Redesigning an antibody against a Shewanella DUF406 family protein

The target, a DUF406 family protein from Shewanella: MIKQIKQQQGNVSDSCTECGSYVDIGAVVEAEDTILQLSFVGDDALLQAQSMQQVAQERFPDTKADIIDEDSAISLKLDFAFSVEKMIFQLENQL

The starting antibody Fv, with its heavy chain (HC) and light chain (LC) each numbered sequentially: VH: EVQLVESGGGLVQPGGSLRLSCAASGFSIREHFIHWVRQAPGKGLEWVASIFTLEGTISYADSVKGRFTISADTSKNTAYLQMNSLRAEDTAVYYCARGRFSILVDEGRLYLWLAYWGQGTLVTVSS VL: DIQMTQSPSSLSASVGDRVTITCRASQSIGDNLAWYQQKPGKAPKLLIYSASTLQSGVPSRFSGSRSGTDFTLTISSLQPEDFATYYCQQNDGYTITFGQGTKVEIK

Backbone model:
């Protein structure tokens, strides 16, 4: 049902910017970390949000999406079925 | 700051025509819903029409379909309500408003609410 | 085709009273309800959207809630500036519907 990534390949705990060990390669992804919230501003912000929503749902069809007019921005909330899908989506779309 | 200013109201005879304007500032009307809502003297609020130019959406209340036309000129940042074949029951203060929305994509639901309002323009239809 | 029944149509209250206004939808609308305040001679002002989300700049004495198809606007301690008419609102697709209004008057 819910799939967790149990294998740790690297470290994500190091917040020291100069230590060089905060690289996220192979990082453990929390099972409940399934929400990605994106903000779009400027001309055609709604079209950009809809385009990203379509990319996410074509890639991961069980993903839920809400598009919200936040007054000065358009917010896209993506709720992935699994936390690993959120991670893959972010990597593939440079987010 | 977001502002909306209605104009073009006045006294008109039944069967006549009138064009209302909604001049917007502080945002692009192309990128937002613009709604017209009217209020007859001593009565409640009644939605009339909406436009969302970016999406190409235009909608009307049944009471005004075929008589009223909503439009927008994005170069002037102004929305319009052309009112034809006016009747006494069209007498009201007409407000324009900028709407906000939420789209629940998977449920196919659209939530609309009217976050910013103009101060209104009075239309009186009387002999 | 969704009807909104707002109650009461009017009420009298004193400063400091807790005031409750109800809006009932004829069918399920989820959280798709907004509340507006209108003072005489003024445009309506948005108070609450999505049933319970307070609009920026609105005092925290205003709150909204939902139970099924029943929606409630509550003013926890009525202030002199709160004497006004209140409207609920929903939409079905692009069609927008307001409740008939509740006038809150000085007792």
């Amino acid at each position: 049902m819910i799939k967790q990534i149990k294998q740790q390949q690297g470290n994500v705990s190091d917040s020291c910017t100069e230590c060089g060990s905060y690289v996220d390669i192979g990082a453990v992804v929390e099972a409940e970390d399934t929400i990605l919230q994106l903000s779009f501003v400027g001309d055609d912000a709604l079209l950009q949000a809809q385009s990203m929503q379509q990319v996410a749902q074509e890639r991961f069809p069980d993903t839920k999406a809400d598009i919200i007019d936040e007054d000065s921005a358009i917010s896209l909330k993506l709720d992935f079925a699994f936390s690993v899908e959120k991670m893959i989506f972010q990597l593939e779309n440079q987010l | 700051e977001v502002q909306l200013v209605e104009s073009g109201g006045g006294l008109v005879q039944p069967g006549g025509s009138l064009r209302l304007s909604c001049a917007a500032s502080g945002f692009s009307i192309r990128e937002h819903f613009i709604h017209w809502v009217r209020q007859a003297p001593g009565k409640g609020l009644e939605w009339v029409a909406s436009i969302f130019t970016l999406e190409g959406t235009i909608s009307y209340a049944d009471s005004v379909k075929g008589r009223f036309t909503i439009s927008a000129d994005t170069s002037k940042n102004t929305a319009y309500l052309q009112m034809n074949s006016l009747r006494a029951e069209d007498t009201a203060v007409y407000y324009c408003a900028r709407g906000r929305f939420s789209i629940l994509v998977d449920e196919g639901r659209l939530y609309l609410w009217l976050a910013y309002w103009g101060q209104g323009t009075l239309v009186t239809v009387s002999s | 085709d969704i009807q909104m029944t707002q109650s009461p149509s009017s009420l009298s209250a004193s400063v400091g009273d807790r005031v409750t206004i109800t809006c009932r939808a004829s069918q399920s609308i989820g959280d798709n309800l907004a509340w507006y305040q209108q003072k005489p001679g003024k445009a309506p002002k948005l108070l609450i959207y999505s049933a319970s989300t307070l609009q920026s700049g609105v005092p925290s004495r205003f709150s909204g809630s939902r139970s099924g198809t029943d929606f409630t606007l509550t003013i926890s301690s009525l202030q002199p500036e709160d004497f006004a008419t209140y409207y609920c609102q929903q939409n079905d697709g692009y069609t927008i519907t307001f409740g008939q209004g509740t006038k809150v008057e000085i007792k």

Every structure and every effect on binding described here comes from computation, not from experiment.

1. It seems that HC F101W, placed in the starting design, is unfavorable to predicted binding. HC Phe101, in CDR-H3, rests against target Leu46 and Asp69 and forms a backbone hydrogen bond with Asp69. Tryptophan keeps all this and also reaches target Ile67 and Ile74, but HC Phe52 loses touch with target Leu46, and HC Arg30 loses its salt bridge to target Asp44. The larger ring may make room for itself at its neighbors' expense.

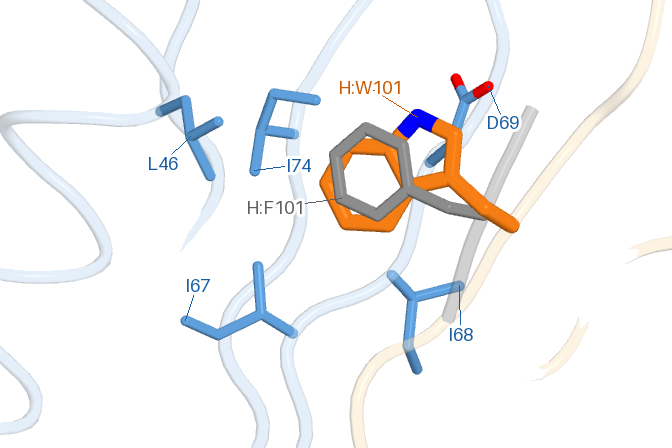
HC F101W near target Leu46, Ile67, Asp69 and Ile74, with the old side chain in gray, the new one in orange and target residues in blue. Throughout, dashed lines are the polar contacts of just the one model drawn; the description keeps to bonds found in a majority of the models.

2. Due to HC R98M, the modelled interaction is severely undermined. HC Arg98, in CDR-H3, forms a salt bridge with target Asp71 and a hydrogen bond to its backbone. Methionine's uncharged side chain can do neither, and the variant cannot be placed reliably on the target. The arginine probably anchors the antibody to this acidic loop.

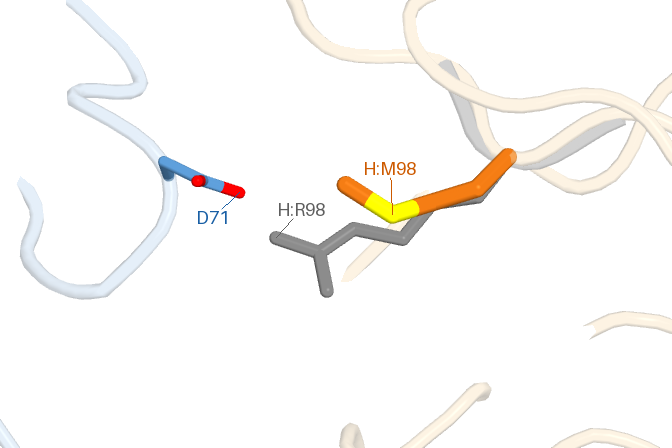
HC R98M beside target Asp71, with the variant laid onto the earlier design's pose.

3. As for HC D106E, the antibody is predicted to end up binding worse. HC Asp106, further along CDR-H3, hydrogen-bonds to target Gln57 and the backbone of Ala65 while lying against Lys64. Glutamate gives up the Ala65 bond, and neighboring HC Val105 loses contact with target Ile67. The charge is unchanged, so the extra length is the likely problem.

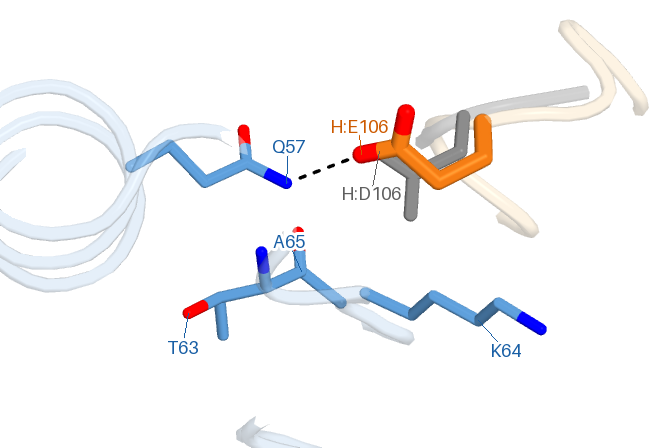
HC D106E with target Gln57, Thr63, Lys64 and Ala65.

4. For HC F101Y, the computed call is better, and this design becomes the parent. Tyrosine touches target Leu46 and Asp69 and keeps the backbone bond to Asp69, just as phenylalanine does. The added hydroxyl has no evident partner, so the contacts leave the gain unexplained.

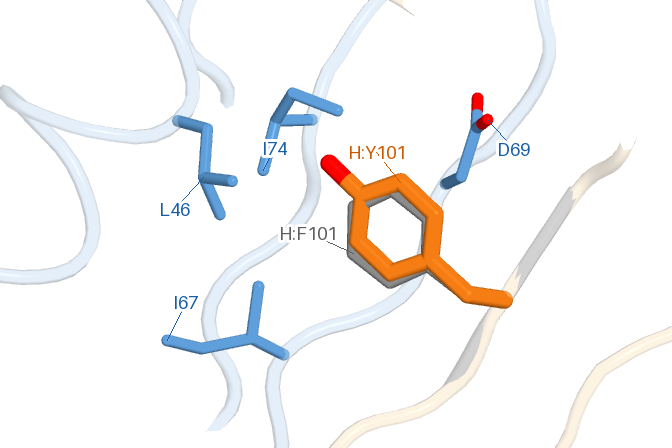
HC F101Y with target Leu46, Ile67, Asp69 and Ile74.

5. The predicted outcome of HC H32K is an improvement, and the lysine is carried forward. Both side chains at this CDR-H1 position only graze target Asp69 and Asp71. Around them, HC Arg98 gains a salt bridge to target Asp69, HC Glu31 moves away from the like-charged target Asp43, and HC Arg30 loses its bridge to target Asp44. A full positive charge plausibly suits this acidic patch even without close contact.

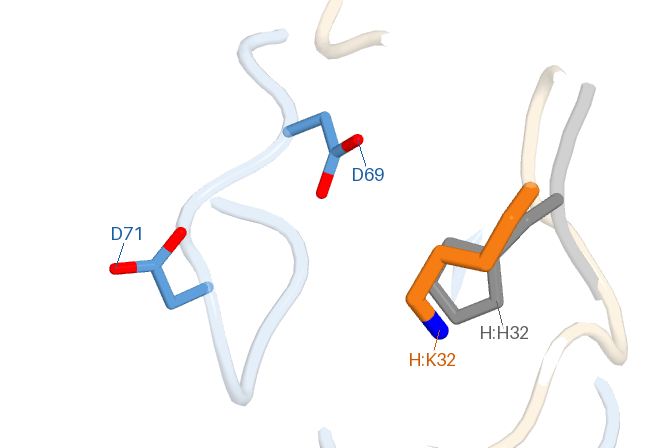
HC H32K near target Asp69 and Asp71.

6. It seems that HC V105G, placed in the parent, is unfavorable to modelled binding. HC Val105 nestles among target Gln53, on a helix, and Ala65 and Ile67, on a strand. Glycine keeps the backbone bond to Ala65 and adds one to target Asp66, but has no side chain to fill the space. HC Asp106 also loses its hold on target Lys64 and Ala65, suggesting that valine helps seat this part of the loop.

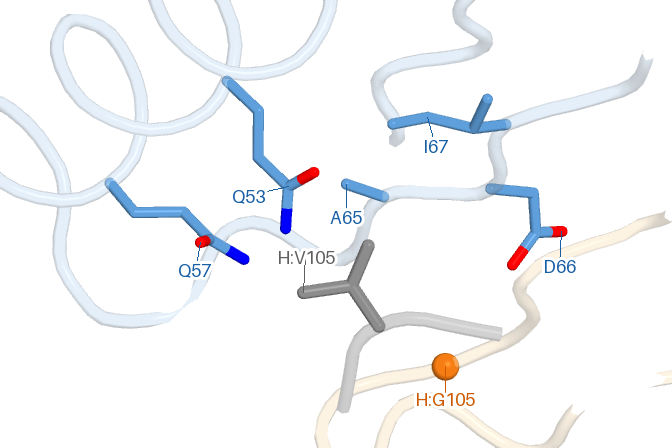
HC V105G with target Gln53, Gln57, Ala65, Asp66 and Ile67.

7. Due to HC I103T + L104K, the predicted interaction is undermined. HC Ile103 pairs backbones with target Ile67 and leans on it, whereas threonine keeps only the backbone bond. HC Leu104 just brushes target Ala65 and Asp66, and lysine there gains a salt bridge to Asp66. The loss of hydrophobic character at 103 may outweigh that bridge, but the two replacements cannot be judged separately.

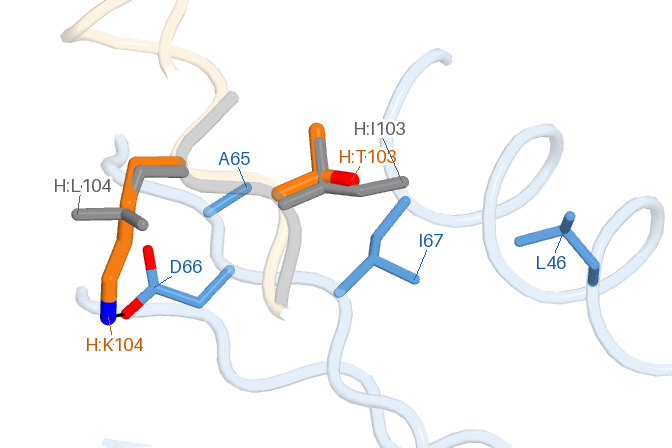
HC I103T + L104K with target Leu46, Ala65, Asp66 and Ile67.

8. As for HC I103N, the antibody ends up binding far worse in the prediction. Asparagine preserves the backbone pairing with target Ile67, and its backbone picks up a bond to target Asp66, but the side-chain contact with Ile67 disappears. A polar amide is probably a poor neighbor for this nonpolar spot.

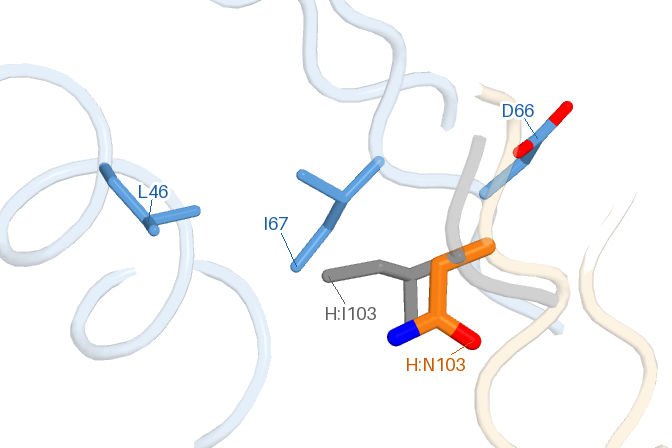
HC I103N with target Leu46, Asp66 and Ile67.

9. For HC V105L, the computed call is far worse. Leucine meets the same target residues as valine (Gln53, Ala65 and Ile67) and keeps the backbone bond, while HC Glu31 and Leu104 even gain contacts. None of that explains the drop. Since glycine also loses here, the site may be closely sized for valine, whose branched shape also favors an extended backbone.

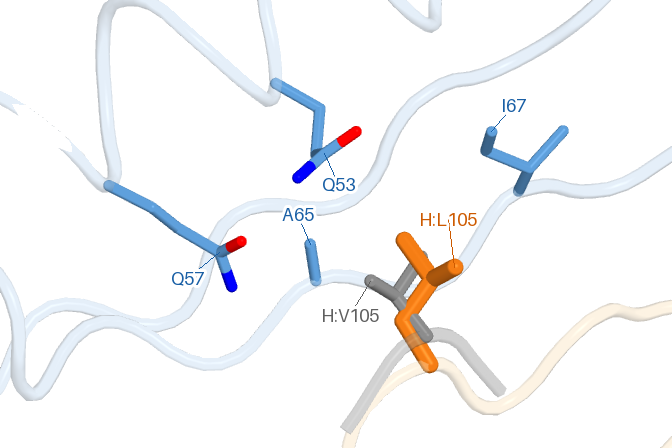
HC V105L with target Gln53, Gln57, Ala65 and Ile67.

10. The predicted outcome of HC Y101M is a large loss. Methionine still touches target Leu46 and keeps the backbone bond to Asp69, but it no longer lies against Asp69 as the ring does. A new salt bridge from HC Arg100 to target Asp71 does not compensate. A flat ring of moderate size seems to fit better than a flexible chain.

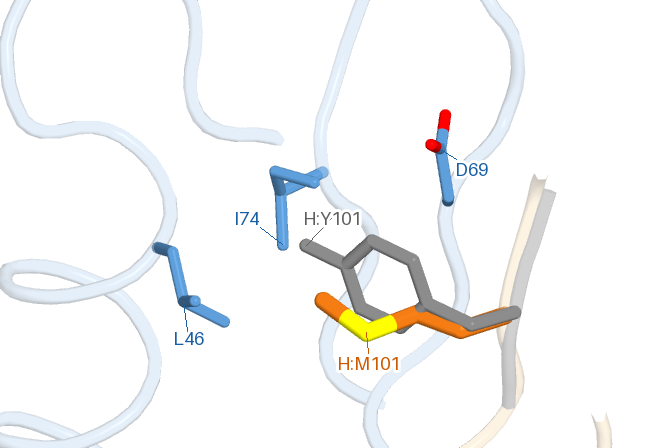
HC Y101M with target Leu46, Asp69 and Ile74.

11. It seems that HC F52W, placed in the parent, is inconsequential for predicted binding. Either ring at this CDR-H2 position rests on Leu46 in the target's helix, and nothing else shifts. There is apparently room for tryptophan but little to gain from it, so the parent keeps phenylalanine.

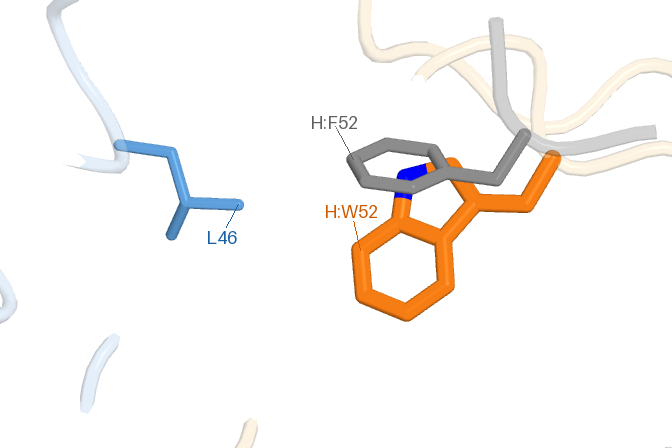
HC F52W beside target Leu46.

12. Due to HC Y101N, the modelled interaction is badly undermined. With a small amide in place of the ring that spans target Leu46 and Asp69, no dependable bound arrangement emerges. The backbone atoms that bond to Asp69 are still available, which suggests that the side chain is needed to hold them in position.

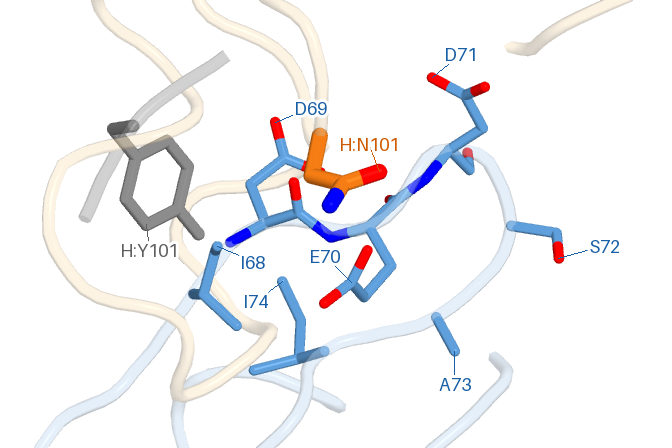
HC Y101N, laid onto the earlier design's pose, beside the target stretch from Ile68 to Ile74.

13. As for HC R98M, now made in the parent carrying HC Lys32 and Tyr101, predicted binding ends up far worse. Here HC Arg98 forms a salt bridge with target Asp69, while methionine only skims target Asp71. HC Lys32 steps in, bridging to Asp69 and bonding to the backbone of Asp71, yet that nearby positive charge appears to be no substitute for the arginine.

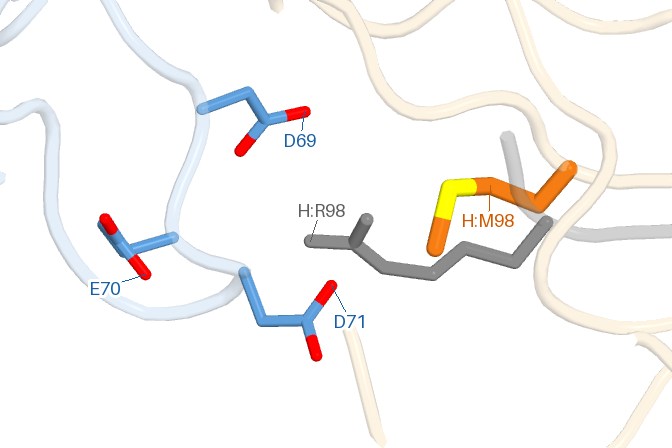
HC R98M with target Asp69, Glu70 and Asp71.

14. For HC E31I + D106N, the computed call is better, and both replacements enter the parent. HC Glu31 bonds to the backbone of target Asp44 but sits close to its negative charge, whereas isoleucine makes a nonpolar contact with target Ile74. HC Asn106 keeps aspartate's contacts with target Gln57, Lys64 and Ala65 and adds a bond to the backbone of Thr63, as an amide that donates hydrogen bonds can. Meanwhile HC Lys32 forms a salt bridge with target Asp69, and HC Arg98 switches to target Asp71. Shedding negative charge against an acidic surface plausibly helps, though neither replacement can be credited alone.

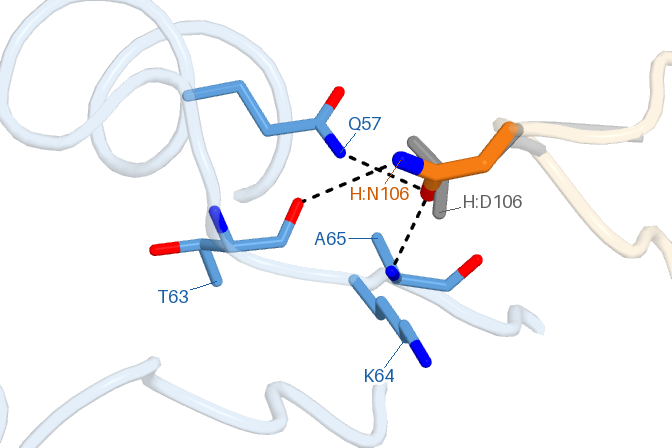
HC D106N with target Gln57, Thr63, Lys64 and Ala65.

15. The predicted outcome of HC L104Y is essentially no change, and it is not kept. Tyrosine lies against target Asp66, which leucine hardly reaches, while HC Ile103 loses its side-chain contact with target Ile67. HC Arg30 also trades its salt bridge to target Asp43 for a bond to that residue's backbone. These shifts may cancel, or position 104 may simply contribute little.

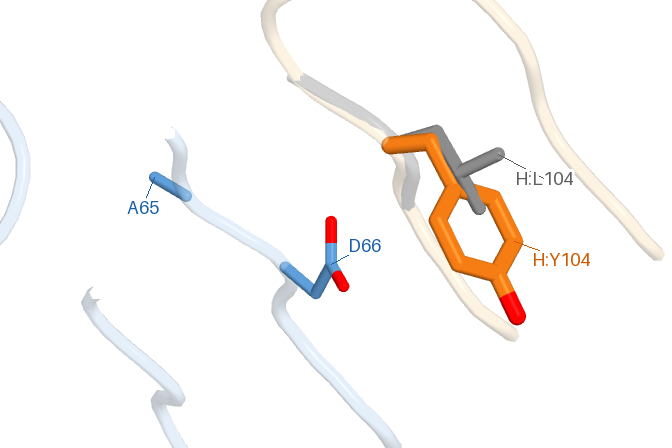
HC L104Y near target Ala65 and Asp66.

16. It seems that HC L54V + I103L, placed in the parent, makes little difference to modelled binding, so the parent stands. The shorter valine in CDR-H2 nearly loses touch with target Leu46, though HC Glu55 now contacts it. HC Leu103 keeps the backbone bond to target Ile67 without isoleucine's close side-chain contact. Set beside the polar replacements at 103, this hints that staying hydrophobic matters more than that particular contact, although the paired change leaves some doubt.

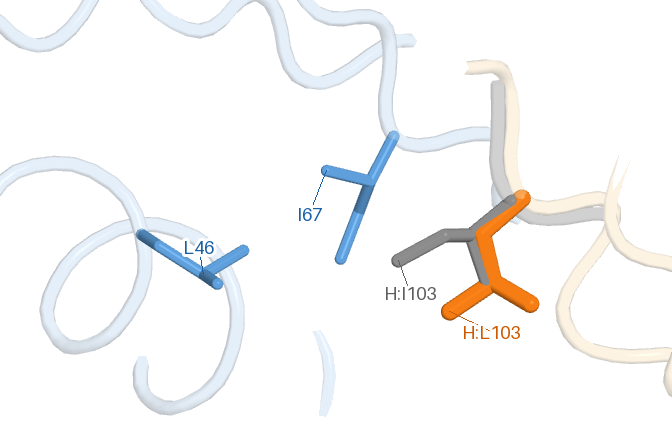
HC I103L with target Leu46 and Ile67.

17. Due to HC G99L, the predicted interaction is sharply undermined. Glycine and leucine alike make only glancing contact with target Asp69, and the one visible loss is between HC Leu54 and target Leu46. That hardly accounts for so large a drop. Glycine may allow a tight fit or backbone shape in CDR-H3 that leucine cannot match.

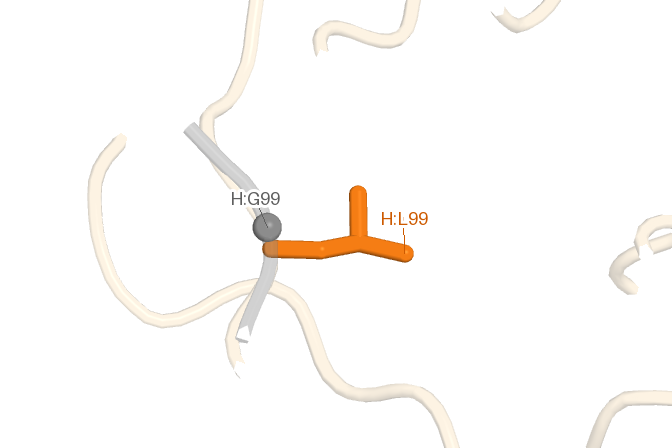
HC G99L, with no target residue close enough to be drawn.

The best design overall is design 14, which carries HC E31I + H32K + F101Y + D106N and an unchanged LC. Its interface is modelled with confidence, and it is predicted to bind far better than the starting antibody.

Its sequence: VH: EVQLVESGGGLVQPGGSLRLSCAASGFSIRIKFIHWVRQAPGKGLEWVASIFTLEGTISYADSVKGRFTISADTSKNTAYLQMNSLRAEDTAVYYCARGRYSILVNEGRLYLWLAYWGQGTLVTVSS VL: DIQMTQSPSSLSASVGDRVTITCRASQSIGDNLAWYQQKPGKAPKLLIYSASTLQSGVPSRFSGSRSGTDFTLTISSLQPEDFATYYCQQNDGYTITFGQGTKVEIK

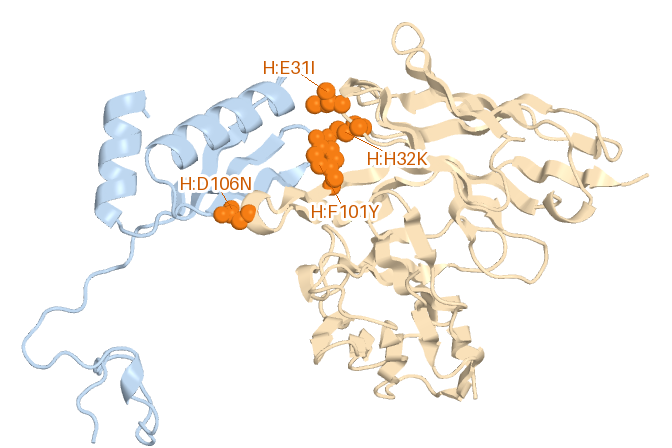
The whole final complex, with the target in pale blue, the antibody in pale orange and the side chains that differ from the start as orange spheres.

The predictions favor a binder that lays CDR-H3 along the target's strand, with the backbones of HC 101, 103 and 105 bonding to target Asp69, Ile67 and Ala65. The preferred side chains are tyrosine at HC 101, isoleucine or perhaps leucine at 103, and valine at 105. HC 106 suits a short polar residue that can reach target Gln57 and the nearby backbone, and HC 99 is best left as glycine.

Facing target Asp69, Glu70 and Asp71, the predictions favor positive charge: HC Arg98 and Lys32, with Arg100 alongside in the final model. Nonpolar residues complete the interface, with HC Ile31 against target Ile74 and the more tolerant HC 52 and 54 against target Leu46.

The changes they disfavor are removing HC Arg98, putting tryptophan, methionine or asparagine at HC 101, making 103 polar, shrinking or enlarging 105, lengthening 106 and adding bulk at 99. Extra contacts alone are a poor guide on this target, since several designs gain them and still lose predicted binding.